The binder covers a face of the KEOPS complex Pcc1-like subunit from a Thermoprotei archaeon where β-strands run alongside a helix. The strands display charged side chains among small hydrophobic patches, and the helix adds a largely polar flank.

Target sequence: MHKVELAIEIPERKLLKSLYQSLQAECKAPVDRSGRNIVTVRIVNKNLLISITSKNISNLRAVTNTYLYLIYAALSTLEAVNKY

The binder is an antibody Fv with this starting sequence: VH: EVKLHQSGAELVNPGASVKISCKAPGYTSTSLVSEWVKQRPGHGLEWIGEILPKLGASNYNEKFKDKATFTADTSSNTAYMQLSSLTSDDSAVYYCAKDKLLYWGQGTTVTVSS VL: DIELTQSPSSMYASLGERVTITCKASQDDGGKVNWFQQKPGKSPKTLIYHDSVLADGVPSRFSGSGSGQDYSLIISSLEFEDMGIYYCLQKGMTTSTFGGGTKLELK

Predicted complex (target, then binder):
């Protein structure tokens, strides 16, 4: 099993909670006893903590890239709304 | 199997403070969240809170926010919990755990004298 | 905070029997549930994490299931070594909550 932990500091509490909720909804996939890919999200102080565990490095890279993209997309959307 | 080593049993006076240590083996990841759990004799488990050792960021159960303080020393792979203003209700076994409560310490018994 | 109601608080079961222990969360916040076993005088032992993932070294007779607010630990065929106290825990956004425990005794 291979693991990545991401800690992303987001000072604005409202944005932090919104991002958590978006990623938590993505993590609510059907129960999978194989443990093929396990993703957990949590808030610790001002940090979004994302823990990714996969059985091989190719899966770990793919899932990690997916979550980084989801974070980028969410932040870009919120940035666009706040621009005006 | 990862084994966490906790500091030894404490017998303390009411009003005092105690600091419990939790050391992970040097071959384990130091980025794992460390968590703390209380168990009074004959009672269930209570989650006290958690710390990210590298960031020093912590979440506390509201019940324990004025009782417990977490710190960590990443160079020694050791997490700490200080309990302050001890009363008889604080007499319990205290566990540390890591990696979403997957790895547990042996427990530290704290006894607050009457 | 999430309240986690664990049922039953205690039970008797026979060797070979299928045992089911349940936890019900007061709300669905999307948090995952872990299951633990504790023997007298010992640290808790993790059986199941992430609702249904079996921890290393845990016998395959243990399984976990559930979603939303309702979660179960299942022992497909009870063995003598399975006696002890079982706890569920749900990890929320910033906190975690243990269930009250289930004492499992041999009939």
């Amino acid at each position: 099993m291979h693991k990545v932990e991401l800690a992303i500091e987001i000072p604005e509490r409202k944005l932090l909670k919104s991002l958590y909720q978006s990623l938590q909804a993505e993590c609510k996939a059907p129960v999978d006893r194989s443990g093929r890919n396990i993703v957990t999200v949590r808030i610790v102080n001002k940090n979004l903590l994302i823990s990714i565990t996969s059985k091989n490095i190719s899966n770990l890279r793919a899932v990690t890239n997916t979550y980084l993209y989801l974070i980028y997309a969410a932040l870009s959307t919120l940035e666009a709304v706040n621009k005006y | 199997e990862v084994k966490l080593h906790q500091s030894g049993a404490e017998l303390v006076n009411p009003g005092a403070s105690v600091k419990i240590s939790c050391k992970a083996p040097g071959y384990t990841s130091t980025s794992l969240v460390s968590e703390w759990v209380k168990q009074r004799p004959g009672h269930g488990l209570e989650w006290i809170g958690e710390i990210l050792p590298k960031l020093g960021a912590s979440n506390y159960n509201e019940k324990f926010k004025d009782k417990a303080t977490f710190t960590a020393d990443t160079s020694s792979n050791t997490a700490y919990m200080q309990l302050s203003s001890l009363t008889s209700d604080d007499s319990a076994v205290y566990y540390c755990a890591k990696d979403k409560l997957l790895y547990w310490g042996q427990g530290t018994t704290v006894t607050v004298s009457s | 905070d999430i309240e986690l109601t664990q049922s039953p608080s205690s039970m008797y079961a026979s060797l070979g029997e299928r045992v089911t222990i349940t936890c019900k969360a007061s709300q669905d916040d999307g948090g995952k549930v872990n299951w633990f076993q504790q023997k007298p005088g010992k640290s808790p032992k993790t059986l199941i994490y992430h609702d249904s993932v079996l921890a290393d070294g845990v016998p395959s007779r243990f399984s976990g299931s559930g979603s939303g607010q309702d979660y179960s630990l299942i022992i497909s065929s009870l063995e003598f070594e399975d006696m002890g106290i079982y706890y569920c825990l749900q990890k929320g956004m910033t906190t975690s909550t243990f269930g009250g425990g289930t004492k499992l005794e041999l009939k």

Binder residues are marked HC (heavy chain) or LC (light chain), and unmarked residues belong to the target. Numbering is sequential along each chain and follows no antibody scheme. All structures and binding effects here are computed, and none is measured.

In the starting model, the heavy chain lies over the strands, with salt bridges from HC E50 to R42 and from HC D99 to K3. The third LC loop hydrogen-bonds to R42 and I43, the second covers I38, and the first reaches the helix at Q24 and K28. Each candidate is made from the best design so far, called the parent, and compared with it.

HC A57->R replaces a small side chain that rests against V44. Predicted affinity falls sharply. The complex cannot be modelled reliably, so the new contacts are unknown, but arginine may be too large for the space beside V44.

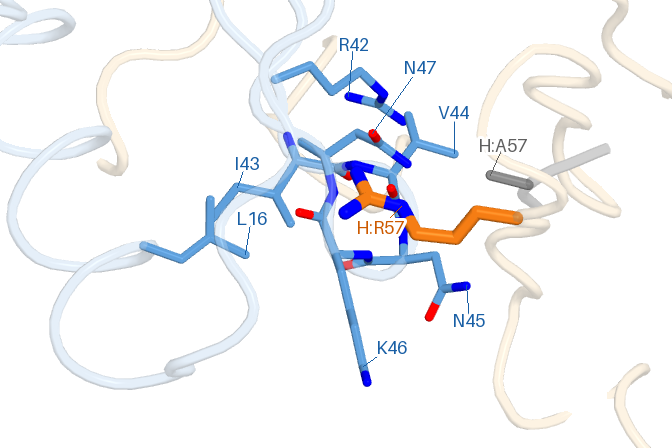
HC A57->R laid onto the parent's pose near V44, N45 and N47, with the old side chain gray, the new one orange and target residues blue. Only one of the repeated predictions is pictured each time, with dashes for its possible hydrogen bonds; the discussion ignores those that don't recur across predictions.

HC E50->Q neutralizes the glutamate that lies against R42 and forms a salt bridge with it. Predicted binding is greatly reduced. No dependable binding geometry emerges. Glutamine is close to glutamate in size and shape, which points to the lost negative charge as the cause.

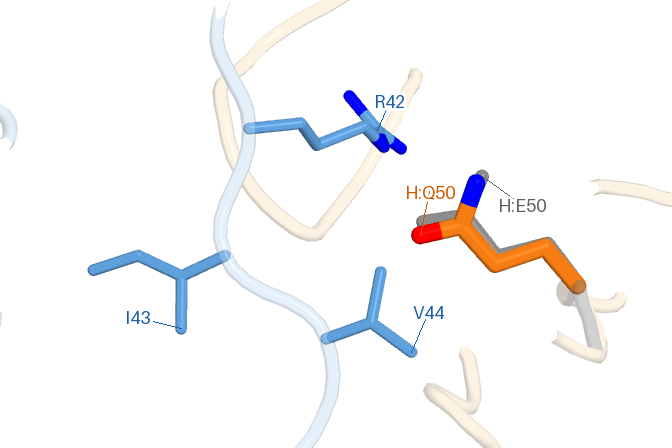
HC E50->Q laid onto the parent's pose beside R42, I43 and V44.

HC K100->Q changes a lysine that contacts T40, hydrogen-bonds to S51 and sits near K3. Predicted affinity rises, and this candidate becomes the parent. Glutamine keeps the T40 and S51 contacts and adds a hydrogen bond to T40. It probably helps by retaining a long polar side chain while removing repulsion from K3.

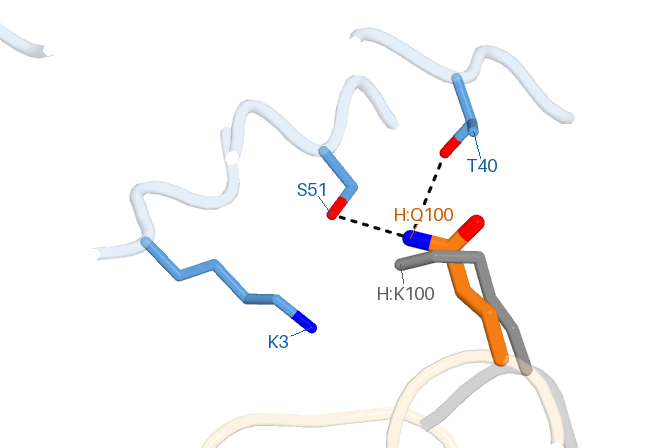
HC K100->Q with target K3, T40 and S51.

In the first HC loop, HC L32->N exchanges a leucine lying against K3 and E5 for a small amide. Predicted binding is essentially unchanged, so the leucine stays. Asparagine only grazes those two residues. Elsewhere, HC L55 gains contact with N47, and LC G30 loses its backbone hydrogen bond to Q24. The leucine's packing seems to contribute little.

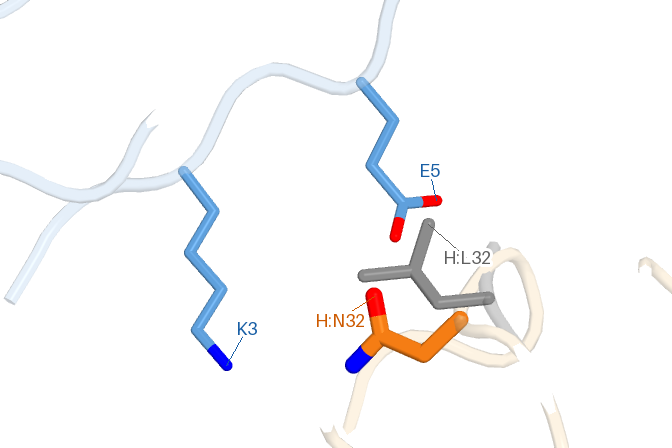
HC L32->N beside target K3 and E5.

LC G31->V adds a branched side chain where glycine just brushes Q24. Predicted affinity holds about level, and the parent stands. Valine makes only glancing contact with Y20 and Q24, and the bond from LC G30 to Q24 is lost. The added hydrophobic surface apparently finds little to cover.

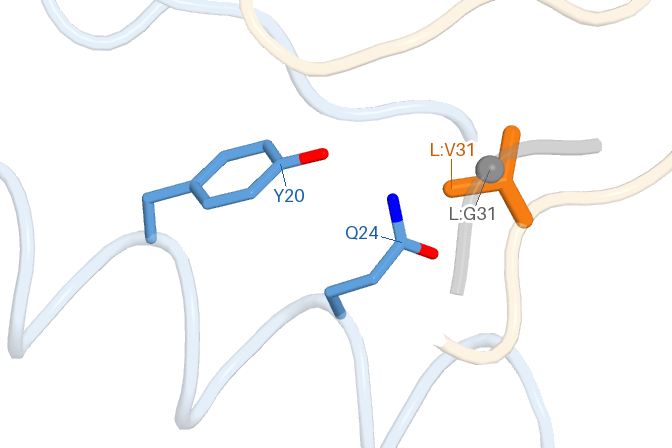
LC G31->V near target Y20 and Q24.

HC S31->H puts a ring in place of a serine in marginal contact with E5. The modelled interface is about as good as before, and serine is retained. Histidine engages E5 no more closely, which suggests a peripheral position.

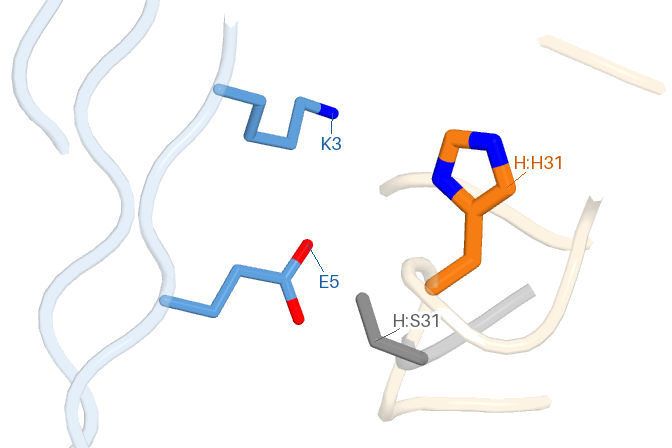
HC S31->H near target K3 and E5.

LC K32->N alters a lysine that skims C27 and K28 on the helix. Predicted affinity increases, and the substitution is carried forward with HC K100->Q. Asparagine itself has only light contact with Q24 and K28, but K28 now forms a salt bridge with LC D51 and a hydrogen bond with LC Y71. The benefit is probably indirect: removing a nearby positive charge lets the target's lysine settle among other partners.

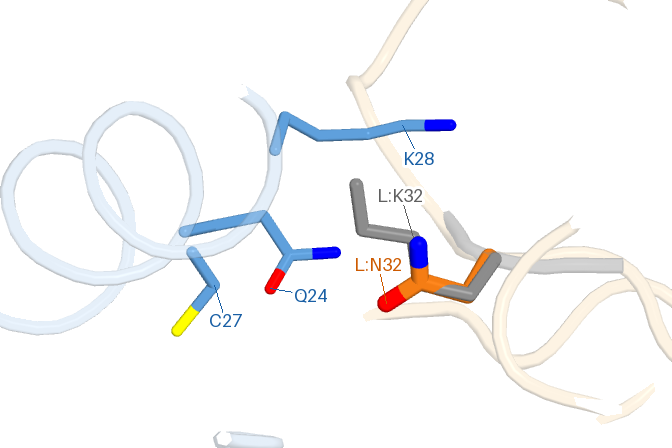
LC K32->N with target Q24, C27 and K28.

LC T95->P changes a residue whose backbone hydrogen-bonds to R42. The modelled interface deteriorates severely, and the candidate is dropped. Its placement on the target is uncertain. Proline restricts backbone geometry and may distort the loop that also holds R42 through LC G92 and LC S96.

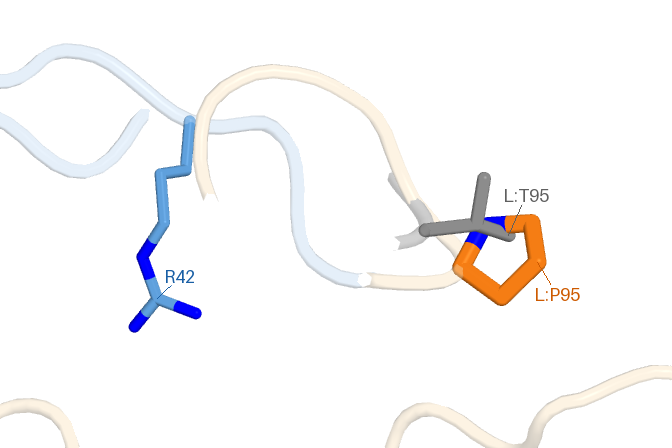
LC T95->P beside target R42.

LC G30->P replaces the glycine whose backbone bonds to Q24. Predicted affinity hardly moves, leaving the parent in place. Proline has no lasting contact with the target, while HC L52 gains packing against L49. The bond to Q24 appears dispensable.

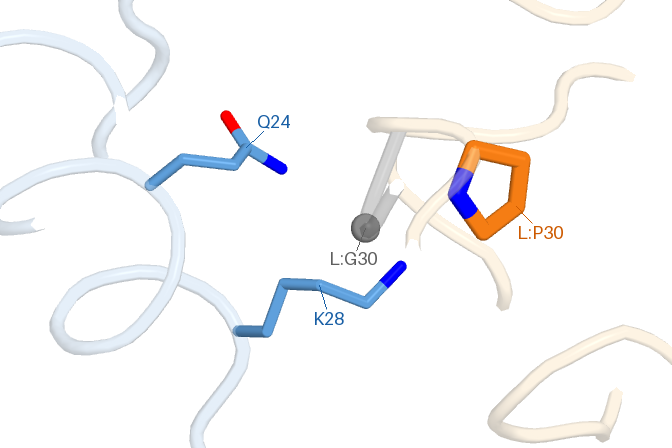
LC G30->P near target Q24 and K28.

Next door, LC D29->Y swaps an aspartate at the fringe of Q24 for an aromatic residue. Predicted binding is about the same, and the substitution is not kept. Tyrosine finds no steady partner on the target, although HC L52 again meets L49. This position probably lies too far out for its side chain to matter much.

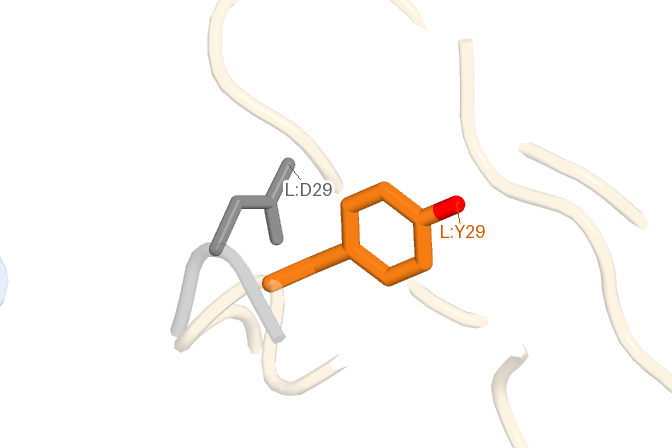
LC D29->Y, with no target residue close enough to be drawn.

LC G30->Q/LC T94->I changes both the glycine bonded to Q24 and a threonine resting on I43. There is no clear change in predicted affinity, and the parent remains. Both contacts survive. LC I94 gains a backbone hydrogen bond to R42 as LC T95 loses its own. LC H50 bonds to the C27 backbone and HC L52 contacts L49, but hydrogen bonds from HC Q100 to S51 and from LC M93 to Y20 disappear. The gains and losses may simply cancel.

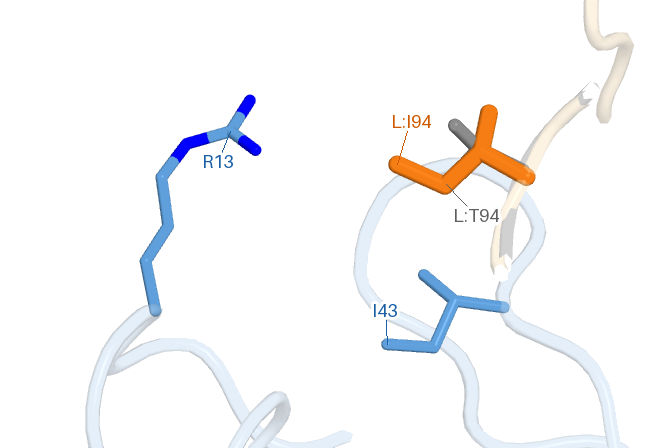
LC T94->I with target R13 and I43.

HC S31->G/HC A57->S alters two residues loosely engaged in this parent, the first with E5 and the second with V44, N45 and N47. Predicted binding is effectively unchanged, and neither is adopted. Glycine still grazes E5, serine sits against V44, and HC L52 packs against L49. Set beside the arginine result, this suggests that HC position 57 has room for a small side chain.

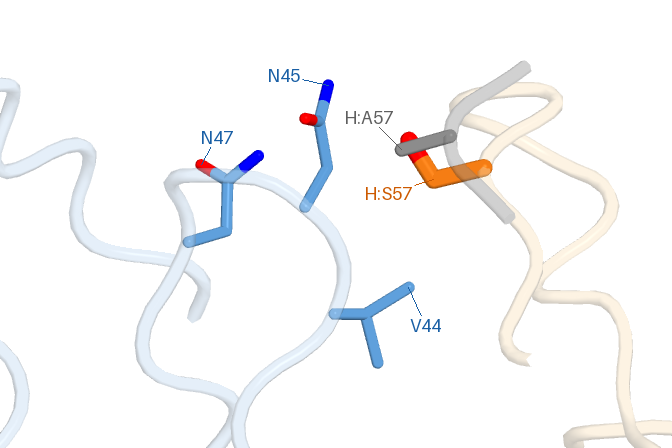
HC A57->S beside target V44, N45 and N47.

HC E50->Y/HC L52->Q replaces the salt-bridge partner of R42 along with a leucine lightly touching A7, V44 and L49. Predicted affinity decreases steeply, and the parent is kept. The model gives no trustworthy contacts. Loss of the acid is a likely cause, given HC E50->Q, but the effects of the two substitutions cannot be separated.

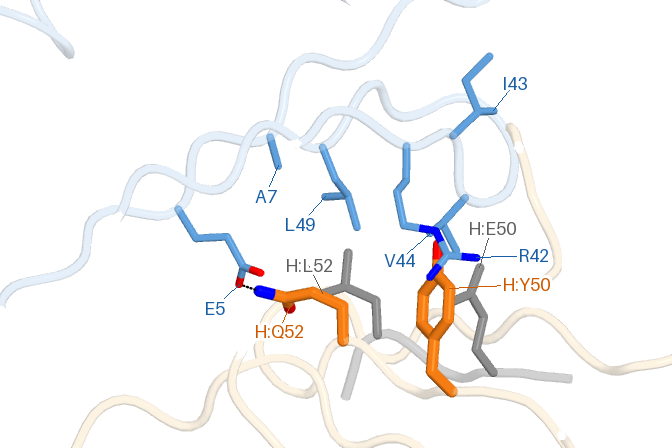
HC E50->Y/HC L52->Q with target A7, R42, V44 and L49.

HC D99->Y/HC Q100->N changes an aspartate that pairs with K3 and lies near E5, plus the glutamine bonded to T40 and S51. Predicted binding is strongly reduced, so both are discarded. Tyrosine lies against K3 with no salt bridge, and the shorter asparagine scarcely reaches K3 and T40. New packing of HC L52 on L49 and LC V53 on G35 does not compensate. The lost polar contacts probably explain the drop, though either substitution could dominate.

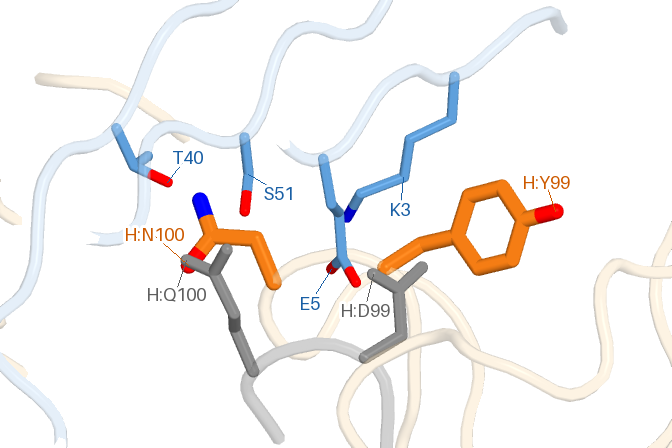
HC D99->Y/HC Q100->N with target K3, E5, T40 and S51.

HC A57->Y/LC T95->Y places tyrosines at the alanine bordering V44, N45 and N47 and at the threonine whose backbone bonds to R42. Predicted affinity falls far below that of the parent, which stays. The binder has no well-defined position on the target. Crowding at HC position 57 would fit the earlier candidates, but disturbance of the third LC loop is also plausible.

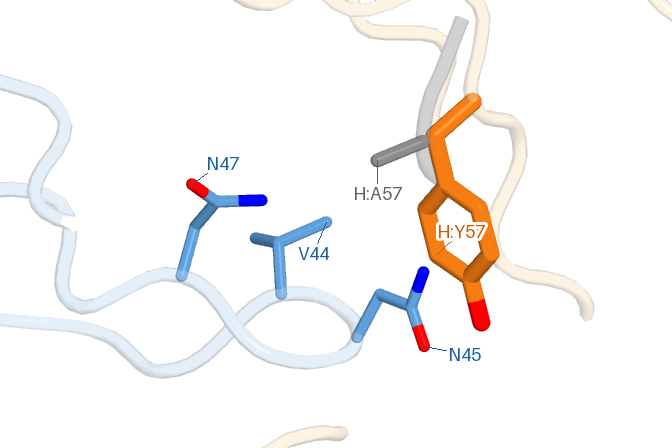
HC A57->Y near target V44, N45 and N47.

HC L32->Y enlarges a leucine that, in this parent, only skirts K3 and E5. The modelled interface neither improves nor deteriorates appreciably, and leucine is retained. Tyrosine does pack against both residues. As with asparagine, the closeness of contact here seems to count for little.

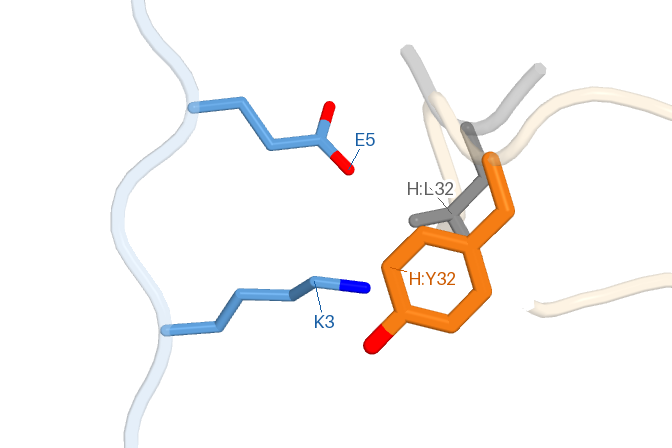
HC L32->Y beside target K3 and E5.

HC L52->R/LC K91->R replaces the leucine loosely touching A7, V44 and L49, and a lysine close to R42. Predicted binding is improved, making this the new parent. HC R52 forms a salt bridge with E5 and lies against L49, while LC R91 packs against R42. HC L55 gains contact with L49, LC H50 bonds to the C27 backbone, and HC E50 loses its packing on R42 but keeps the salt bridge. The new pairing and packing may outweigh repulsion between both arginines and the nearby R42, but neither substitution is tested alone.

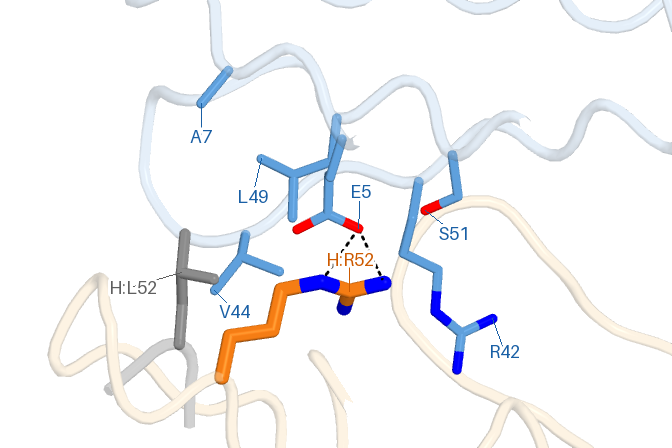
HC L52->R with target E5, A7, R42, V44 and L49.

LC N32->E puts an acid in place of the asparagine, which now hydrogen-bonds to Q24. Predicted affinity is roughly unchanged, and asparagine stays. Glutamate keeps that bond and contacts K28, while LC Y71 loses its bond to K28. LC H50 shifts its packing from I38 to C27, HC E50 regains packing on R42, and HC R52 bonds to S51. With amide and acid faring alike, the earlier gain here probably comes from removing the lysine.

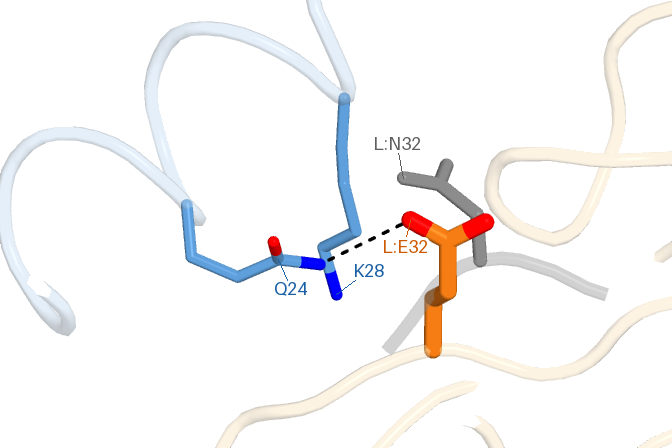
LC N32->E with target Q24 and K28.

The best design carries HC L52->R/HC K100->Q/LC K32->N/LC K91->R. Its predicted binding is greatly improved over the start, and its interface is modelled with confidence.

Final sequence: VH: EVKLHQSGAELVNPGASVKISCKAPGYTSTSLVSEWVKQRPGHGLEWIGEIRPKLGASNYNEKFKDKATFTADTSSNTAYMQLSSLTSDDSAVYYCAKDQLLYWGQGTTVTVSS VL: DIELTQSPSSMYASLGERVTITCKASQDDGGNVNWFQQKPGKSPKTLIYHDSVLADGVPSRFSGSGSGQDYSLIISSLEFEDMGIYYCLQRGMTTSTFGGGTKLELK

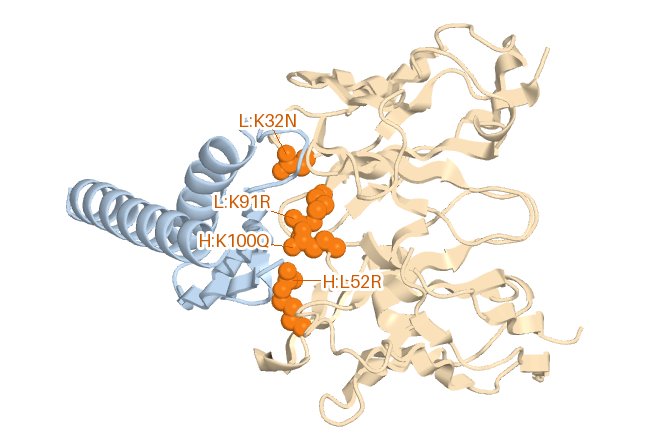
The final complex, with the target pale blue, the binder pale orange and the side chains that differ from the start as orange spheres.

The predictions favor a binder that holds R42 with an acid at HC position 50 and with hydrogen bonds from the third LC loop. Around this center, LC M93 lies against K17, Y20 and I43, HC N59 bonds to the I43 backbone, and LC Y49, LC H50 and LC V53 cover I38, although no candidate tests these surrounding residues.

Charge is best matched locally. Near K3, the models favor the acid HC D99 beside a long, neutral amide at HC position 100. Near K28, they favor asparagine or glutamate over lysine at LC position 32, with LC D51 supplying the salt bridge. Arginines at HC position 52 and LC position 91 are favored as a pair, the former reaching E5.

The predictions argue against removing the HC E50 acid, placing proline at LC position 95, or giving up the polar contacts of HC positions 99 and 100 together. HC position 57 is best kept small, as alanine or serine. The substitutions tried at HC positions 31 and 32 and LC positions 29 to 31 are tolerated but bring no predicted gain.